# Replacements in a nanobody against a bacterial MIP18 family-like domain

The target is a bacterial protein containing a MIP18 family-like domain, and the binder is a 121-residue nanobody.

Target sequence: MDLKDKVIERLKTVIDAETGMDVISMRLIKDLMITNESKVSFKFRPSSSVCPLVFPLAFKIQKAVKEIEEVKELKMVVTDHQMSEELNNLLRAD

Starting nanobody: QVQLQESGGGLVQAGGSLRLSCTYSGQTLLILYMGWFRQAPGKERETVATIMMFTGKPQYADAVKGRFTISRDNAKDTVYLEMNSLKPEDTAVYYCASRLPGSPGGLFDNWGQGTQVTVSS

The two are predicted to dock like this:
Amino acid sequence: MDLKDKVIERLKTVIDAETGMDVISMRLIKDLMITNESKVSFKFRPSSSVCPLVFPLAFKIQKAVKEIEEVKELKMVVTDHQMSEELNNLLRAD
Amino acid sequence: QVQLQESGGGLVQAGGSLRLSCTYSGQTLLILYMGWFRQAPGKERETVATIMMFTGKPQYADAVKGRFTISRDNAKDTVYLEMNSLKPEDTAVYYCASRLPGSPGGLFDNWGQGTQVTVSS
């Protein structure tokens, strides 16, 4: 199983508490790319542009991908949310 | 909103230990950080320790590193400050505080009433 498949399978375990659906089925993960077999990048587009519950979900997504051993670097960008600047700053600092 | 209640303060001799507790309630899923802060008479309030509530990652002021431990118990909605090797300069009112998304300037903007810690020499 290549790294892209491992990322997708792991993200299927991340559940949006409001819908009960995983973030892959909800199509919240955009532009997923793997480079150098170890660097993962994607955009996270929340289903709501205003709900602050995007914060716990974003950290669950980050944790899930970072726990994959082959992942050496993650570039995740939250888009289309009124608080995306604050959230992206928090995600980068962690 | 989030409600905070501190407990566990008191008088202790230098070299002793004390554990502070802060229970939180309300919109708890939205709490980004919990923190302990302190203010001695005539001094400005200073950060003691913070914990990122989604990762469990703590941060400490240099003055308390190796002596204090911040931790959380998700089952009890409680954050702790374990204080060991206490010194007279640790004497202060200790406050629990929370930071939620969108707080002005990214500041801790919700505070408990404070609990006094007095370390006698």

The site is a mostly hydrophobic, helical surface made of the target's Pro52, Leu53, Phe55, Pro56, Phe59 and Leu90, with the acidic Glu86 alongside. All three nanobody loops, CDR1 to CDR3, reach it. Numbering runs sequentially along each chain and follows no antibody scheme. Every structure and binding effect described here is a computed prediction, not a measurement.

## L29D, M52N and P101V

Once L29D, M52N and P101V are made, the predicted interaction is severely undermined. In the starting binder, Leu29 of CDR1 grazes the target's Leu53 and Pro56, Met52 of CDR2 lies against target Phe59, and Pro101 of CDR3 rests on target Pro52 and Phe55. The variant cannot be placed reliably. Polar groups facing a greasy surface and the loss of proline's rigidity are both plausible causes, but we cannot separate them.

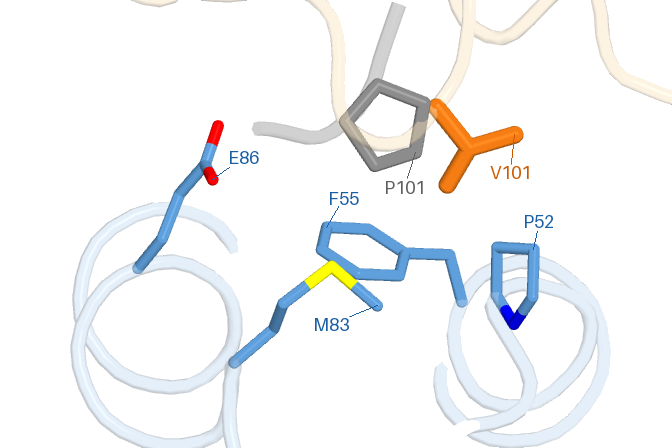
P101V beside target Pro52, Phe55, Met83 and Glu86, with the old side chain gray, the new one orange and target residues blue. Throughout, dashed lines are the polar contacts of just the one model drawn; some don't hold up in repeat predictions, and the text doesn't count them.

## L29A, L32V and F54Y

It seems that L29A, L32V and F54Y, placed in the starting design, are favorable to predicted binding. In CDR1, Ala29 still brushes target Pro56 but no longer Leu53, while Val32 keeps target Leu90 and gives up Phe55. In CDR2, Tyr54 covers target Phe55, Pro56 and Phe59 just as phenylalanine does, and neighboring Thr55 now reaches target Asp94.

Smaller CDR1 side chains may let the binder settle more comfortably, though no single replacement can take the credit. All three are carried forward in what becomes the best design so far.

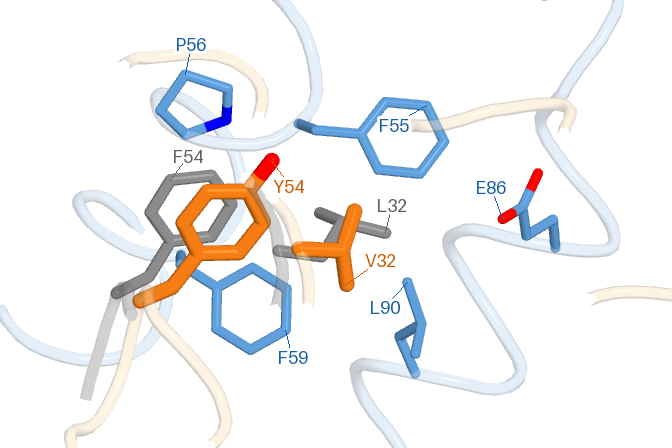
F54Y and L32V with target Phe55, Pro56, Phe59, Glu86 and Leu90.

## G102F

With G102F, this binder is predicted to grip the target far worse. Gly102 in CDR3 hydrogen bonds through its backbone to target Glu86. Phenylalanine gains contact with target Pro52 and Met83 but loses that bond. The added hydrophobic surface apparently cannot make up for disturbing the loop's close approach, so glycine stays.

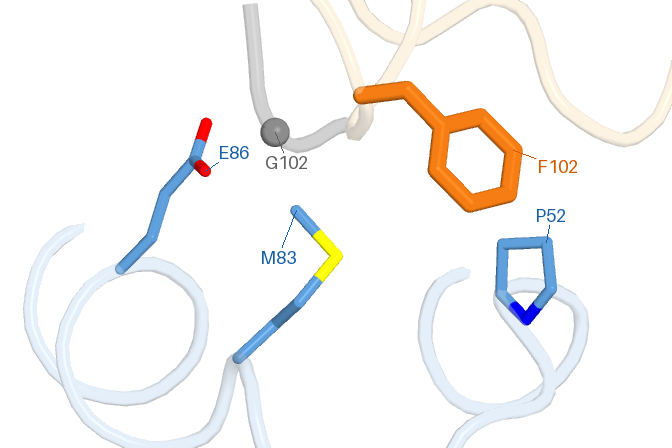
G102F with target Pro52, Met83 and Glu86.

## L100N

Given L100N, the variant is expected to fall short of the best design so far in binding the target. Leucine and asparagine at this CDR3 position both only skim target Glu86, so the contacts do not explain the loss. Leu100, which is retained, may help shape the loop.

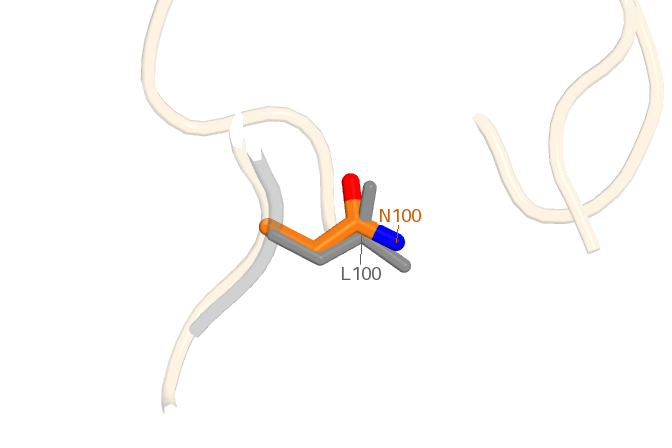
L100N, with no target residue near enough to be drawn.

## G102R

Once G102R is made, the modelled interaction is weakened. Arginine might seem a natural partner for target Glu86, yet it only keeps the backbone hydrogen bond that glycine already makes and adds no salt bridge. The bond alone is evidently not enough, and I suspect the loop benefits from glycine's small size or backbone freedom. Arginine is not adopted.

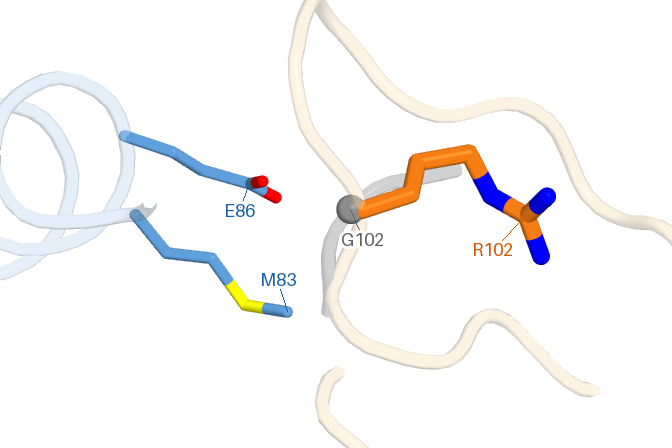
G102R with target Met83 and Glu86.

## L30I, T55M and L100I

It seems that L30I, T55M and L100I together are highly unfavorable to predicted binding. Ile30 in CDR1 keeps leucine's contacts with target Pro52 and Leu53, and Met55 keeps threonine's with target Phe59 and Asp94. Ile100 loses the faint touch on target Glu86.

Elsewhere, the binder's Lys57 gains a hydrogen bond to the backbone of target Ala93, while its Pro101 comes off target Pro52. This suggests a shift that costs CDR3 some of its fit, though which replacement drives it is unclear. None is kept.

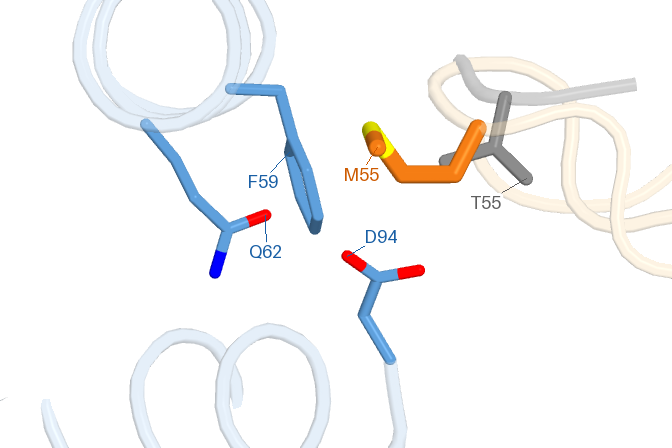
T55M with target Phe59, Gln62 and Asp94.

## L30Y

With L30Y, this binder is predicted to grip the target about the same. Tyrosine lies against target Pro52 and Leu53, as leucine does. There seems to be room for a ring here, but it finds no new partner, and the best design so far keeps Leu30.

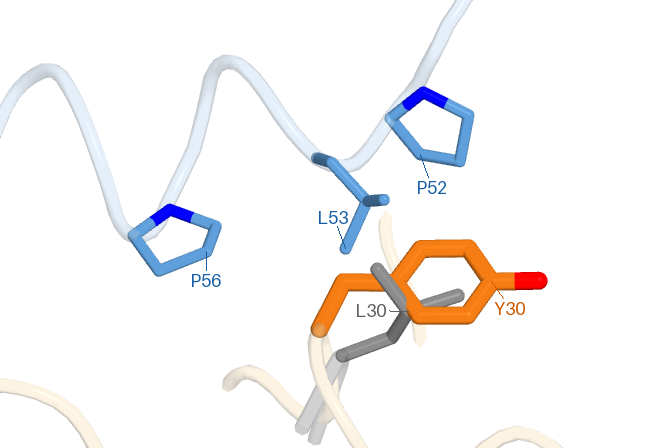
L30Y with target Pro52, Leu53 and Pro56.

## L30P

Given L30P, the variant is expected to surpass the best design so far in binding the target. Proline holds leucine's contacts with target Pro52 and Leu53 and adds Pro56. The binder's Ala29 now settles against target Pro52, while its Thr55 lets go of target Asp94.

Since the larger tyrosine brings no gain, shape probably matters more than bulk: proline's compact ring restricts the backbone and may set CDR1 snugly against the helix. Pro30 is carried forward with Ala29, Val32 and Tyr54.

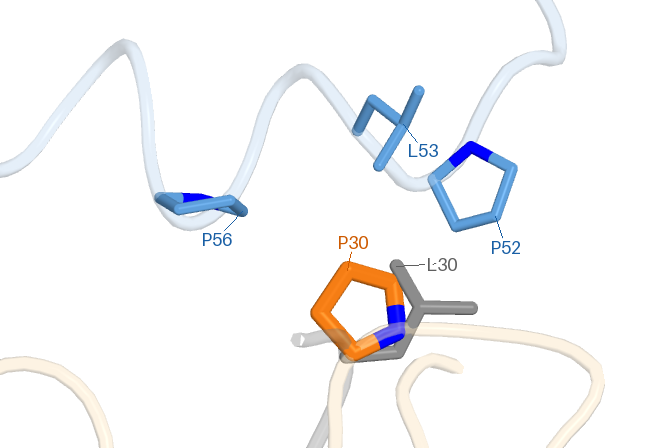
L30P with target Pro52, Leu53 and Pro56.

## Y54I

Once Y54I is made, the predicted interaction is badly undermined. Isoleucine meets the same target residues as tyrosine, Phe55, Pro56 and Phe59, so the change of partners cannot be the cause. A flat aromatic ring probably fits these target rings much better than a short, branched side chain does. Tyr54 stays.

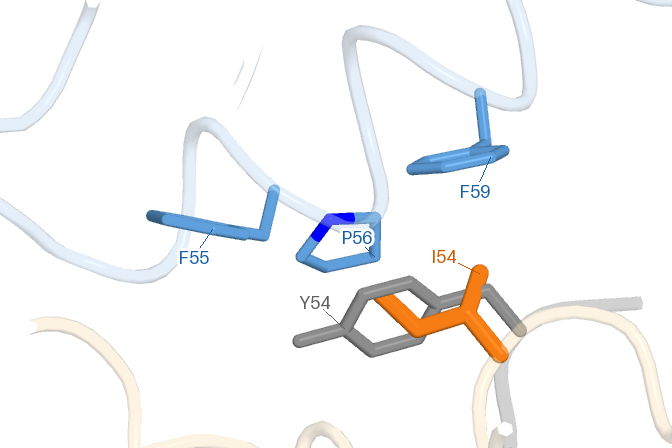
Y54I with target Phe55, Pro56 and Phe59.

## G102R alongside Pro30

It seems that G102R, placed in the design that now carries Pro30, is strongly unfavorable to predicted binding. This time glycine's backbone hydrogen bond to target Glu86 is lost, and arginine merely brushes target Met83. The missing bond may explain why the penalty is larger than before. Glycine is again retained.

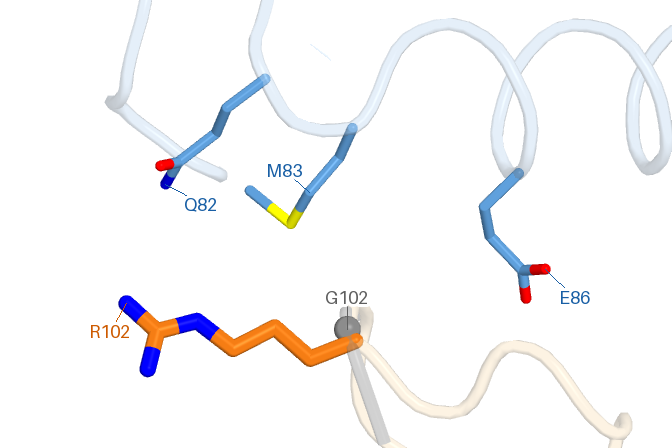
G102R with target Gln82, Met83 and Glu86.

## Y33I, Y54R and G102L

With Y33I, Y54R and G102L, this binder is predicted to grip the target far worse, and no convincing arrangement of the complex emerges. The replacements remove the Tyr33 ring of CDR1 from target Leu90, put a charge where Tyr54 covers target Phe55, Pro56 and Phe59, and add bulk where Gly102 bonds to target Glu86. Other replacements at binder positions 54 and 102 are harmful alone, so we learn little about Ile33. The set is discarded.

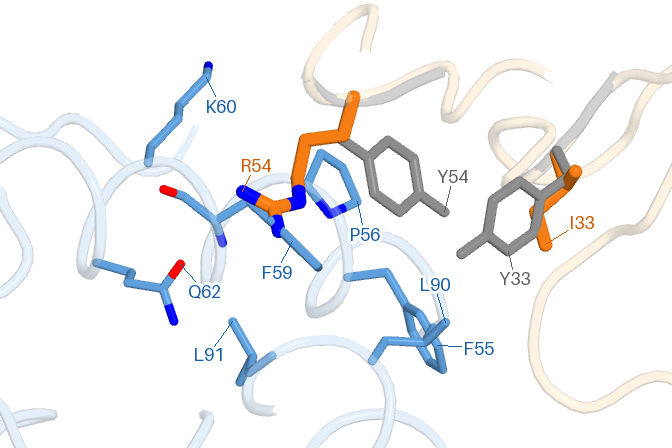
Y54R and Y33I, laid onto the earlier design's pose, with target Phe55, Pro56, Phe59, Lys60, Gln62, Leu90 and Leu91.

## L100F

Given L100F, the variant is expected to bind less well than the best design so far. Like leucine, phenylalanine only grazes target Glu86, and again the contacts offer no explanation. With both a polar and an aromatic replacement faring worse, leucine's particular shape may suit the loop, and it remains.

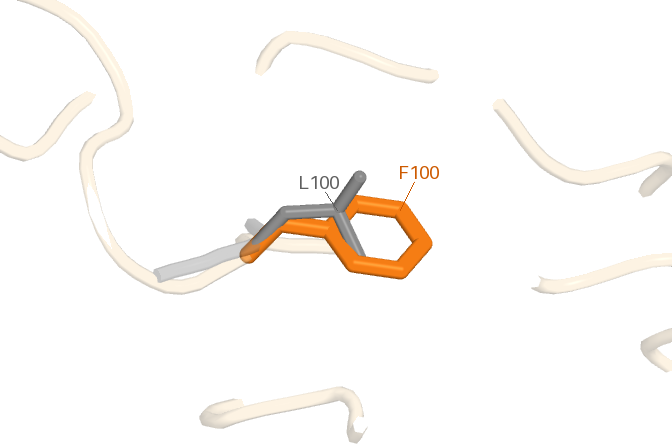
L100F, with no target residue lying close enough to be shown.

## P30I, K57N and G102L

Once P30I, K57N and G102L are made, the modelled interaction is greatly weakened. Ile30 keeps target Pro52 and Leu53 but loses Pro56, and the binder's Ala29 leaves target Pro52, undoing the contacts that came with proline. In CDR2, Asn57 turns lysine's glancing contact with target Asp94 into a hydrogen bond. Leu102 keeps the backbone bond to target Glu86 and adds contact with Met83.

These gains do not rescue the variant, which is dropped. Losing Pro30 and losing Gly102 are both likely contributors.

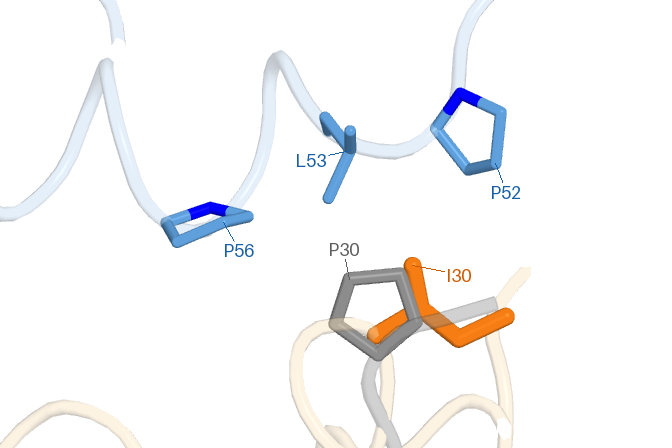
P30I with target Pro52, Leu53 and Pro56.

## M52Q, Y54F and P58A

It seems that M52Q, Y54F and P58A, all in CDR2, are very unfavorable to predicted binding. Gln52 still meets target Phe59, Phe54 still covers target Phe55, Pro56 and Phe59, and neither proline nor alanine at binder position 58 makes lasting contact. Over in CDR3, Pro101 loses target Pro52.

A polar amide against an aromatic ring, the missing tyrosine hydroxyl or a looser backbone could each matter, and the contacts cannot tell them apart. None is carried forward.

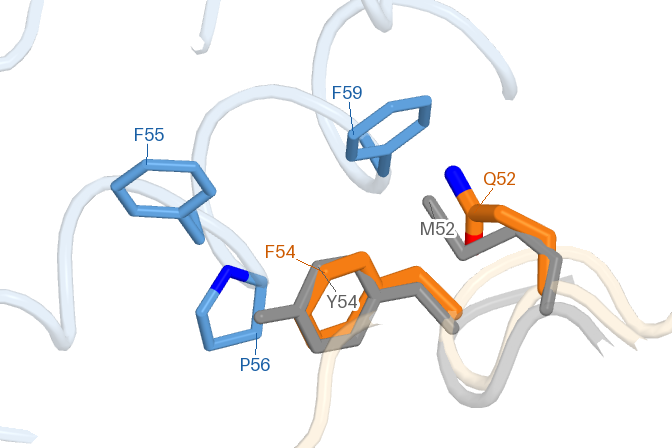
Y54F and M52Q with target Phe55, Pro56 and Phe59.

## Y54E

With Y54E, this binder is predicted to grip the target much worse. Tyrosine's contacts with target Phe55, Pro56 and Phe59 give way to a complex that cannot be modelled with confidence. Glutamate lacks the ring and would be costly to strip of water against this hydrophobic patch. Tyrosine is kept.

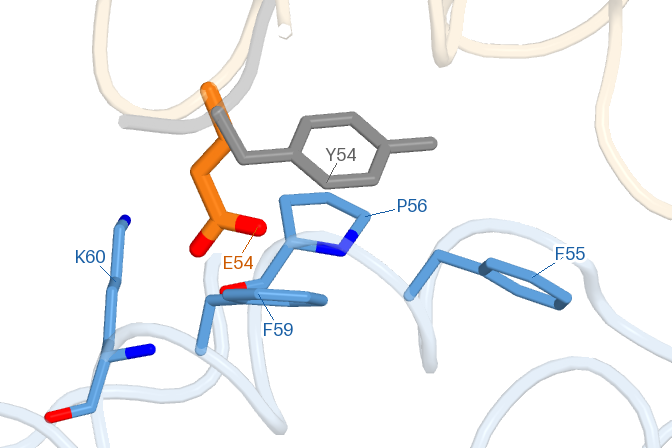
Y54E, laid onto the earlier design's pose, with target Phe55, Pro56, Phe59 and Lys60.

## T55A, R99Y and S103G

Given T55A, R99Y and S103G, the variant is expected to fall far short of the best design so far, and it finds no dependable position on the target. Beforehand, Thr55 touches target Phe59, while in CDR3 Arg99 forms a salt bridge with target Glu86 and Ser103 brushes that same residue. Tyrosine cannot supply the charge, which makes R99Y my main suspect, although it is never tested alone. The set is not kept.

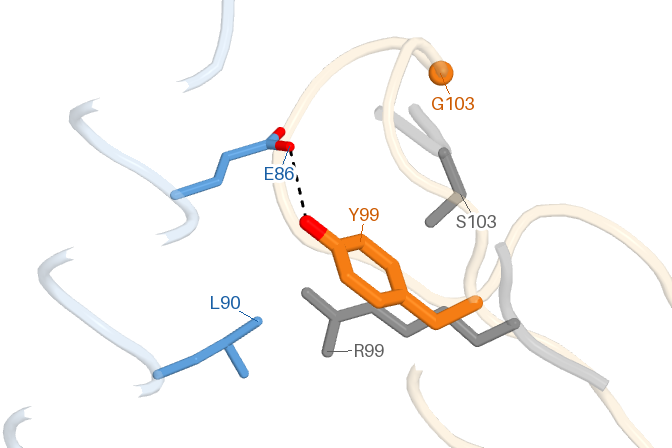
R99Y and S103G with target Glu86 and Leu90.

## What this target wants from a binder

The best design overall carries L29A, L30P, L32V and F54Y. It is predicted to bind far better than the starting nanobody, with moderate confidence in the modelled interface.

Final nanobody: QVQLQESGGGLVQAGGSLRLSCTYSGQTAPIVYMGWFRQAPGKERETVATIMMYTGKPQYADAVKGRFTISRDNAKDTVYLEMNSLKPEDTAVYYCASRLPGSPGGLFDNWGQGTQVTVSS

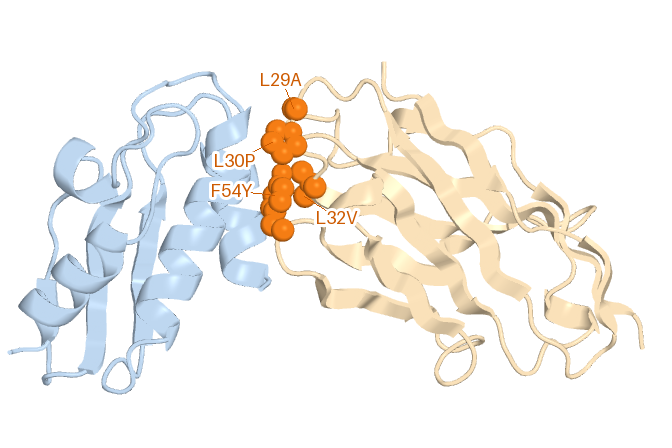
The whole final complex, with the target pale blue, the binder pale orange and side chains that differ from the start as orange spheres.

The predictions favor compact nonpolar residues at the front of CDR1, with Pro30 against target Pro52, Leu53 and Pro56 and Ala29 beside it. Val32 and Tyr33 cover target Leu90. In CDR2 they favor an aromatic ring at position 54, tyrosine in the best design, over target Phe55, Pro56 and Phe59, with Met52 and Thr55 also meeting Phe59. In CDR3, Pro101 rests on target Pro52 and Phe55, while Arg99's positive charge and Gly102's backbone engage target Glu86. The evidence is most direct for Pro30, the ring at 54, Leu100 and Gly102, where single replacements are tested.

The predictions argue against a branched aliphatic or charged residue at binder position 54, a bulky side chain at 102, and exchanging Leu100 for asparagine or phenylalanine. Nor do they reward variants that gain peripheral contacts with target Met83, Ala93 or Asp94 while loosening the fit to the hydrophobic patch or to Glu86.